Researcher: The target is a bacterial t-SNARE coiled-coil homology domain-containing protein.

Target sequence: MEVKSDQLQSVQLQSVVEKVAEAVLATTETVDRLADRMDLLVTQVQQQGQQVQQQGYQIFALSDAIQTLVEVQDNILERLGNLTEVLQHLVMATDDKGSR

Starting minibinder: MIAFLERIRRRALAKRRHYRRRAAAYRRLAERAEAEAEEAERAGGEEGERRAEFLRAVGVLLRRIEKVLDRSVQIYEEVARIMQLLIRLLENS

This is the structural model for those sequences.
């Protein structure tokens, strides 16, 4: 019972860690994709032409994209911070057990 | 699994450096736009004033982009910290 319970807990822990790591990795891909899209919009703004009005529309579009990205980043940082706190408590609890 | 998590942690630290460099580049672009705005204002006239207003707006957006990239730095710092904690959990199990 205790040996099978320890093995089951280890396998379940590894599965949870893998799923968390995969979710975090997917989140970083979203952040990178949004940052790359923002770079493309900046490039379009930097290619100045004689049409100031068109550059104005690109500036407003870039401003909207920036605000959207800030909101996504704030949400991601809050969720990652909460996860970090949970993991810190779990690590501290298992550090005592790992010493034994 | 630990090797996989370590790979992610190292990638996150590399991404942190990457975004720090991008943020610094945008800060320099913002400073350049602001300097050009001052030059356009000194040149004067209606066209100089319109160009100065445009360049100031570009500078504001570039500084906001710098801050977004600083937030990306923070995100990747947190990712690396999370990977380290996950590795510790596996080592302690």
């Amino acid at each position: 019972m205790e040996v099978k319970s320890d093995q089951l807990q280890s396998v379940q822990l590894q599965s949870v860690v893998e799923k968390v790591a995969e979710a975090v990795l997917a989140t970083t891909e979203t952040v990178d994709r949004l940052a790359d899209r923002m770079d493309l919009l900046v490039t379009q703004v930097q290619q100045q032409g004689q049409q100031v009005q068109q550059q104005g529309y690109q500036i407003f579009a870039l401003s909207d994209a920036i605000q959207t990205l800030v909101e996504v980043q704030d949400n991601i940082l809050e969720r990652l911070g909460n996860l970090t706190e949970v993991l810190q408590h779990l690590v501290m609890a298992t550090d005592d057990k790992g010493s034994r | 699994m630990i090797a996989f998590l370590e790979r992610i942690r190292r990638r996150a630290l590399a991404k942190r450096r990457h975004y720090r460099r991008r943020a610094a580049a945008y800060r320099r672009l913002a400073e350049r736009a602001e300097a050009e705005a001052e030059e356009a204002e000194r040149a004067g006239g209606e066209e100089g004033e319109r160009r100065a207003e445009f360049l100031r707006a570009v500078g504001v957006l570039l500084r906001r982009i710098e801050k977004v990239l600083d937030r990306s730095v923070q995100i990747y710092e947190e990712v690396a910290r999370i990977m380290q904690l996950l590795i510790r959990l596996l080592e302690n199990s």

Modeller: All structures and changes in binding discussed here are computed predictions, and none has been checked by measurement.

Researcher: The first round makes K67→V in the binder's second helix. What happens?

Modeller: It is predicted to be neutral. Neither lysine nor valine holds a steady contact with the target here, so there is probably little to gain or lose. The starting design remains the current lead.

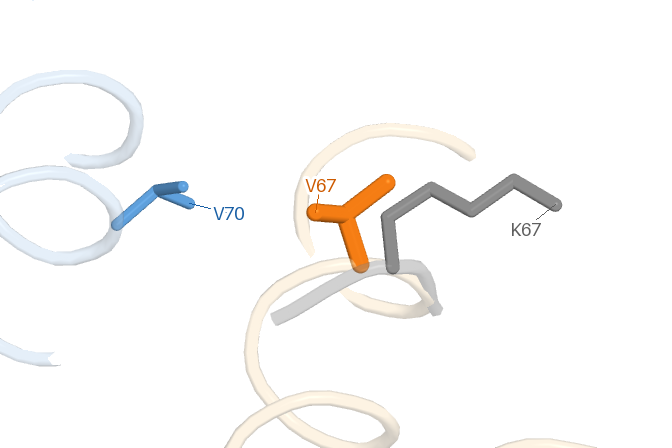
K67→V beside target V70, with the old side chain gray, the new one orange and target residues blue. Only one of the repeated predictions is pictured each time, with dashes for its possible hydrogen bonds; the description keeps to bonds found in a majority of the models.

Researcher: What about F4→W + V58→F + R71→K?

Modeller: The modelled interaction gets stronger, and this becomes the current lead. In the first helix, F4 only grazed target A21, whereas W4 lies against E18, A21 and E22. In the second, F58 reaches target V45, Q46 and I59, which valine brushed at most. K71 preserves arginine's salt bridge to target D74. The larger rings plausibly fill spare room, though no edit can be credited separately.

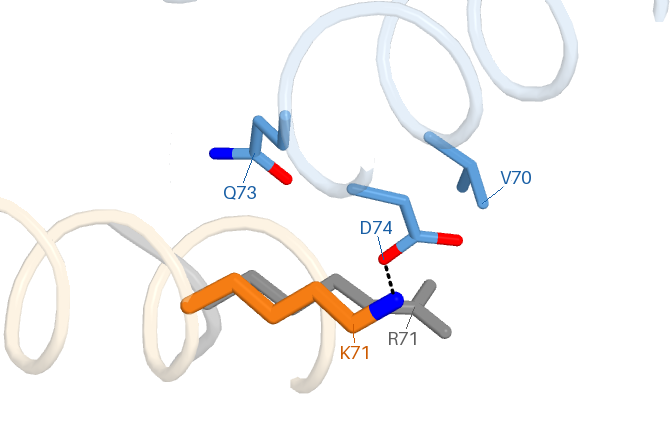
R71→K with target V70, Q73 and D74.

Researcher: Next is I8→L + I82→Y + R88→K.

Modeller: That ranks far worse and is dropped. L8 still meets target L25. Y82 gains target V20, V24 and a hydrogen bond to the L83 backbone, but leaves L80, while K88 loses the salt bridge to target D95. A bulky, polar-tipped ring may fit poorly among these aliphatic residues, and the lost charge pair may also matter.

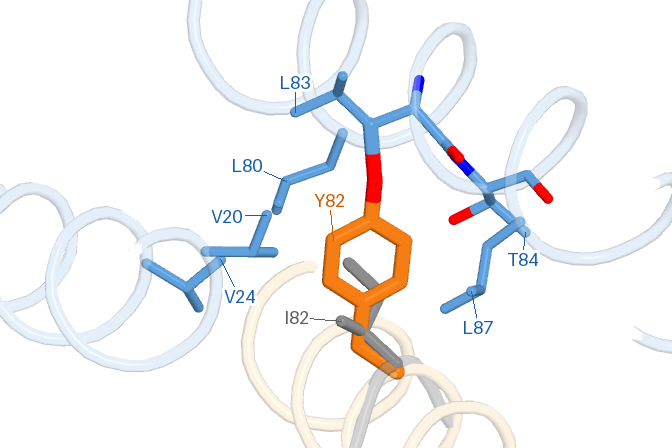
I82→Y with target V20, V24, L80, L83, T84 and L87.

Researcher: And F54→Q alone, in the second helix?

Modeller: It is predicted to bind more tightly and becomes the current lead. Phenylalanine rested on target V45, Q55 and I59, while glutamine meets V52 instead. The contacts don't explain the gain, though this end of the interface apparently has no need for a ring at 54.

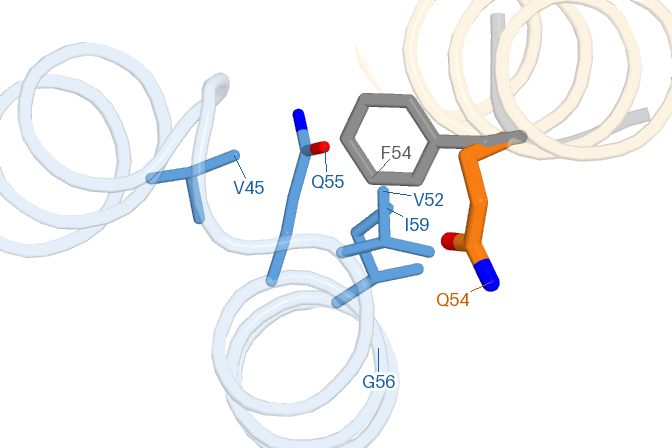
F54→Q with target V45, V52, Q55, G56 and I59.

Researcher: How does R64→K fare?

Modeller: It ranks about the same, so R64 stays. Arginine leaned on target I66, and lysine hydrogen-bonds to target S63 instead. Either long, positive side chain seems acceptable.

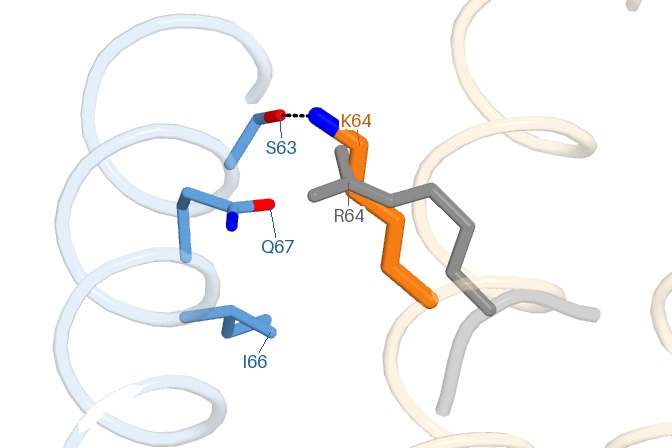
R64→K with target S63, I66 and Q67.

Researcher: What does Q74→M do?

Modeller: The modelled interaction is essentially unchanged. Methionine settles against target L77, which glutamine only skimmed. That hydrophobic pairing brings no clear benefit, and Q74 stays.

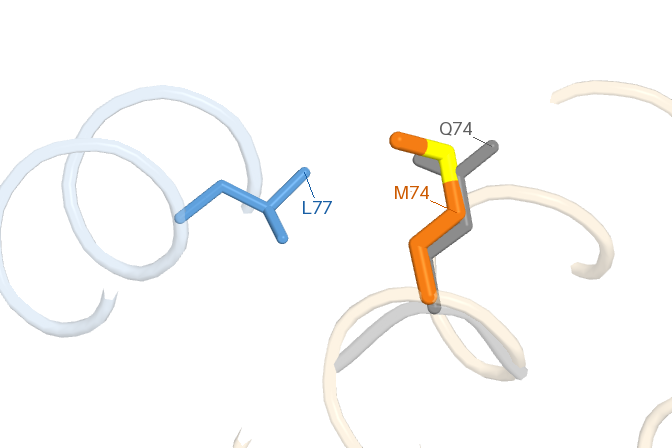
Q74→M beside target L77.

Researcher: Now Y19→L + I65→M + L69→K.

Modeller: The combination is superior by the score and becomes the current lead. L19 gives up tyrosine's hydrogen bond to target D32 and its contact with A35. Flexible M65 keeps target M38 and I66, trading L62 for D39 and V42. Binder position 69, formerly just near target A35, now forms a salt bridge with D39. Complementing that acid and reaching further with methionine may together outweigh the loss.

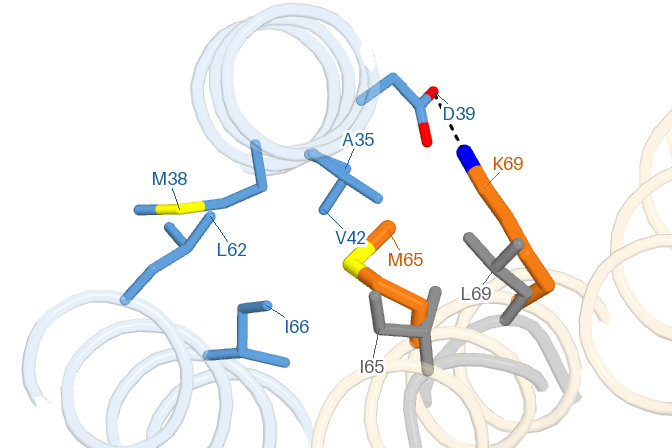
I65→M + L69→K with target A35, M38, D39, V42, L62 and I66.

Researcher: What follows from M65→L + L90→F + N92→R?

Modeller: Predicted binding is much weaker, so the current lead stands. L65 no longer reaches target M38 or D39. Near the binder's C-terminus, F90 keeps target V17 but loses L13 and Q14, and R92 swaps hydrogen bonds to target T94 and D95 for a D95 salt bridge. Thinner packing at 65 and 90 is a plausible cause.

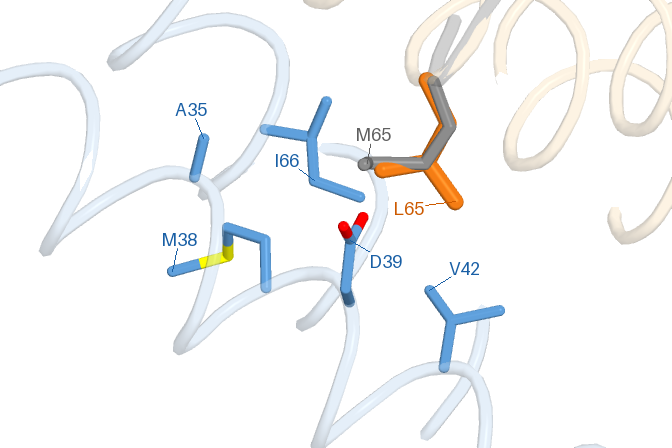
M65→L with target A35, M38, D39, V42 and I66.

Researcher: And R51→K + K71→L + L86→V?

Modeller: This set is predicted to be deleterious and is left behind. Position 51 hardly engages the target either way. L71 touches target V70 and Q73 but cannot pair with the charge of D74. The shorter V86 loses target V20 and A21, and binder L90 slips off Q14 and V17. Either the missing salt bridge or the looser packing could be responsible.

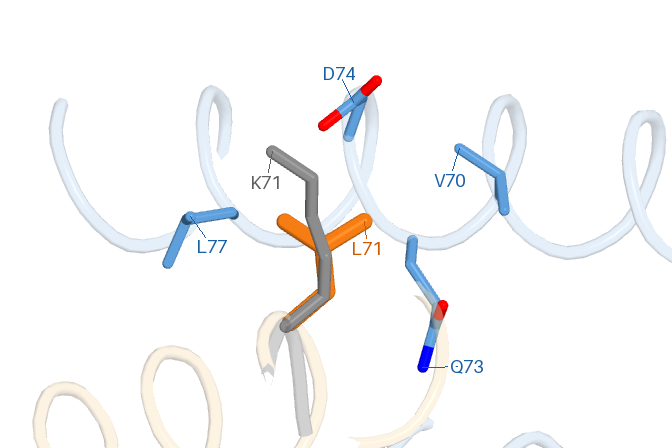
K71→L with target V70, Q73, D74 and L77.

Researcher: How about L29→A + E47→V + F58→T?

Modeller: The modelled interaction gets weaker, and the edits are discarded. Binder positions 29 and 47 had only marginal contacts. F58 covered target V45, Q46 and I59, whereas small, polar threonine just brushes I59. Uncovering that patch is the likeliest cost, although binder R64 also loses its hold on target S63 and I66.

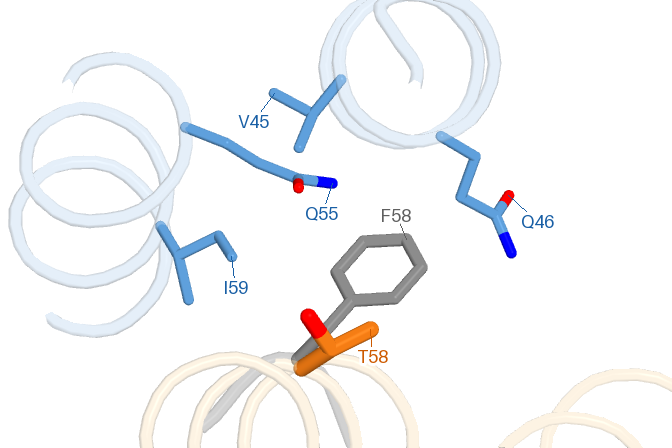
F58→T with target V45, Q46, Q55 and I59.

Researcher: What if the binder takes L62→F?

Modeller: Predicted binding holds level. The ring rests on target V42 and Q46, where leucine only grazed V42, but binder R64 loses a hydrogen bond to target S63. These may offset each other, and leucine is retained.

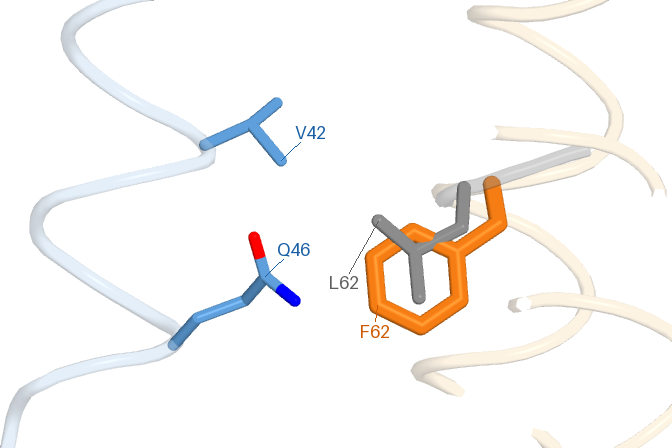
L62→F with target V42 and Q46.

Researcher: Then L19→Y + L61→V + Q74→M?

Modeller: The ranking hardly moves, and nothing is adopted. Y19 restores the hydrogen bond to target D32. V61 keeps target L62 and S63 but loses V42, I59 and I66, and M74 meets target L77 as glutamine now does. The changes could cancel, or each could matter little.

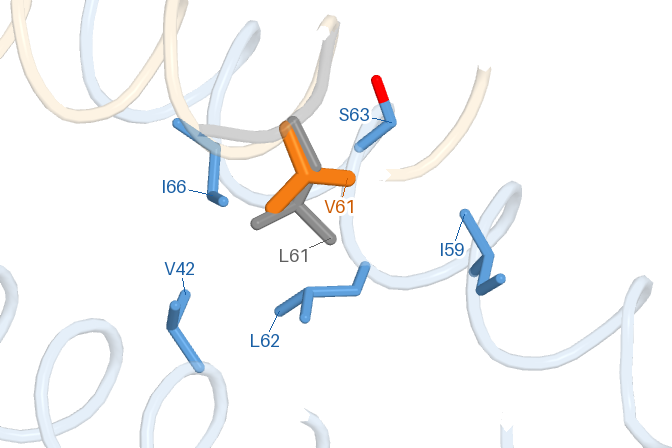
L61→V with target V42, I59, L62, S63 and I66.

Researcher: Next, F58→Q + V79→W + L85→W.

Modeller: The result is far inferior by the score and is dropped. Q58 keeps only target I59, again giving up V45 and Q46. W79 extends from target V24 to L25 and T28, hydrogen-bonding to the threonine, and W85 trades target T84 for M92. The tryptophans may be too bulky between these helices, but their effect can't be separated from losing F58.

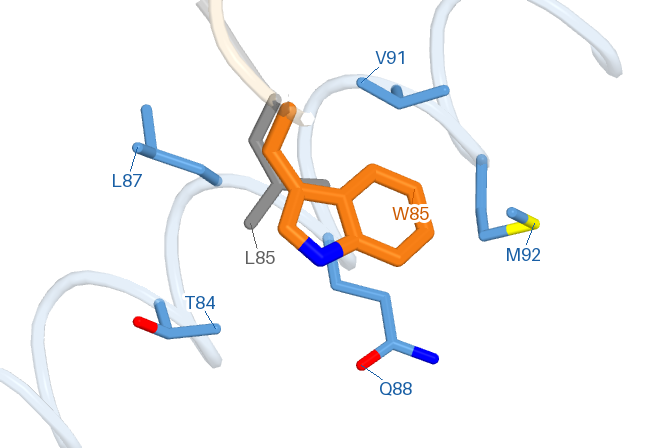
L85→W with target T84, L87, Q88, V91 and M92.

Researcher: What comes of I8→F + Y26→N + Q74→F?

Modeller: It is predicted to bind much more weakly, so the current lead stays. F8 meets target L25 just as isoleucine did, short N26 loses tyrosine's hydrogen bond to target D39, and F74 only skims target L77. Binder W4 and L5 also lose target E22 and V17 respectively, suggesting that the first helix sits less well.

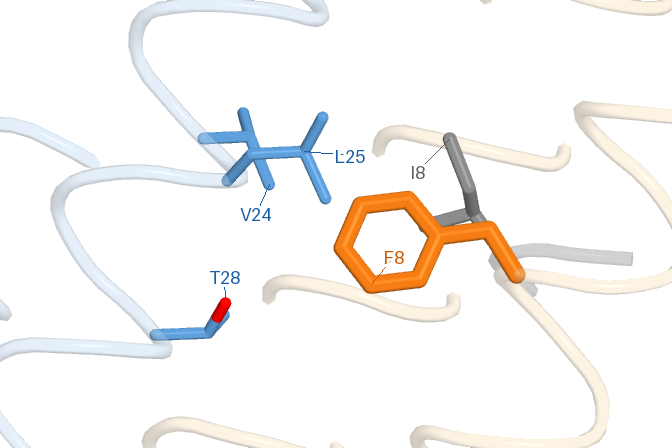
I8→F with target V24, L25 and T28.

Researcher: And Q54→R + E78→D + L89→I?

Modeller: Together they are predicted to be neutral and are not kept. Position 54 now only skirts the target with either residue. The shorter D78 keeps target L80 but loses G81 and the hydrogen bond to T84. I89 adds target L13 and L87 to L90 and V91, perhaps compensating.

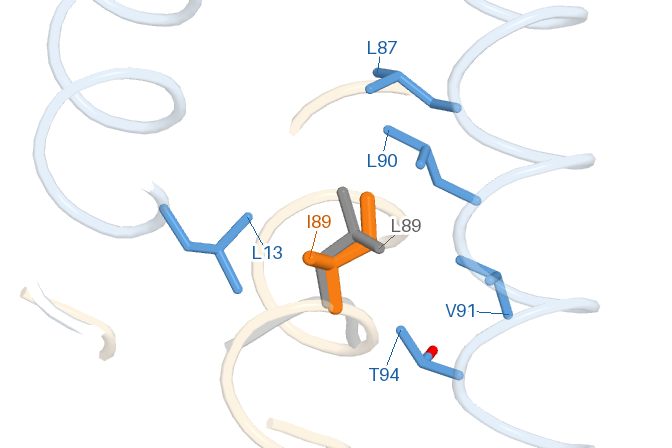
L89→I with target L13, L87, L90, V91 and T94.

Researcher: What about R64→K + Q74→D + S93→R?

Modeller: The design ranks level with the current lead, which stands. K64 keeps a hydrogen bond to target S63 but loses those to its backbone and to Q67. D74 on the binder still touches target L77. At the binder's tip, R93 hydrogen-bonds to target S10 and rests on L13, with no evident net gain.

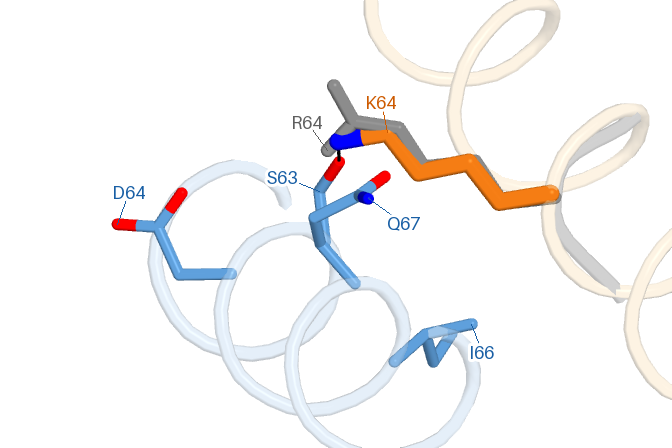
R64→K with target S63, D64, I66 and Q67.

Researcher: How does L61→V do by itself?

Modeller: The modelled interaction stays much the same, and L61 remains. Valine again loses target V42, I59 and I66 while keeping L62 and S63. Leucine's extra reach appears dispensable, which the contacts alone would not suggest.

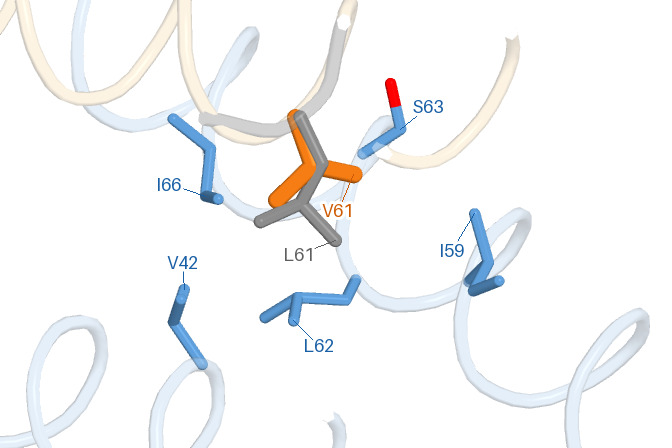
L61→V with target V42, I59, L62, S63 and I66.

Researcher: And Q74→M alone on the current lead?

Modeller: Once more it is predicted to be neutral and is not adopted. Both side chains lie against target L77, so making this contact more hydrophobic seems to add little.

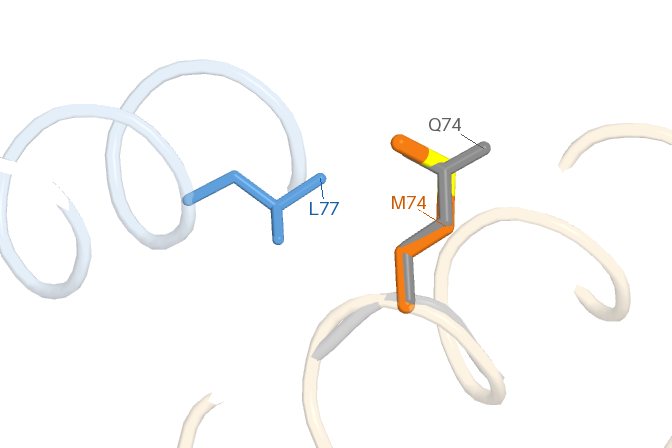
Q74→M beside target L77.

Researcher: Which design comes out best overall?

Modeller: The one from round seven, carrying F4→W + Y19→L + F54→Q + V58→F + I65→M + L69→K + R71→K. It ranks far better than the start, and its interface is predicted with confidence.

Final sequence: MIAWLERIRRRALAKRRHLRRRAAAYRRLAERAEAEAEEAERAGGEEGERRAEQLRAFGVLLRRMEKVKDKSVQIYEEVARIMQLLIRLLENS

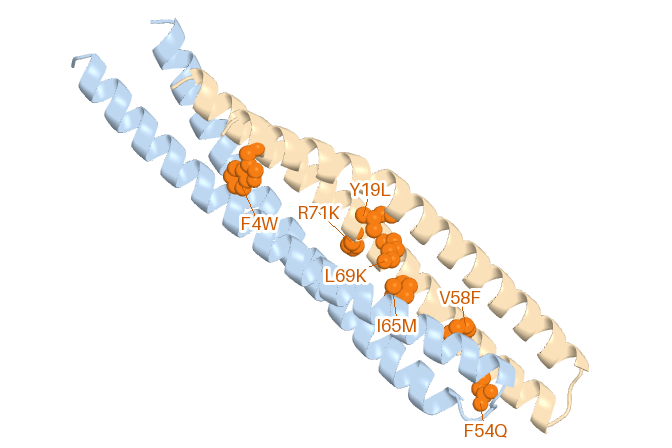
The whole final complex, with the target pale blue, the binder pale orange and side chains that differ from the start as orange spheres.

Researcher: So what does this target want from a binder?

Modeller: The predictions favor a long hydrophobic face, carried mainly by the binder's second helix. That means an aromatic F58 over target V45, Q46 and I59, and a flexible M65 reaching target M38, V42 and I66. Further along, medium-sized V79, I82, L85, L86 and L90 fit the target surface formed by V17, V24, L80, L87 and V91. From the first helix, W4 covers target A21.

They also favor polar partners for the target's acids: binder R22, Y26 and K69 at D39, Y76 at D32, K71 at D74, and R88 and N92 at D95. Glutamine does better than phenylalanine at binder position 54, while 61, 62, 64, 67 and 74 tolerate the single substitutions tried.

The predictions argue against replacing F58 with a polar residue, shortening M65 or L86, putting aromatic rings at 79, 82, 85 or 90, and breaking the links to target D39, D74 or D95. Those warnings all come from combined edits, so the blame on any single position remains an inference.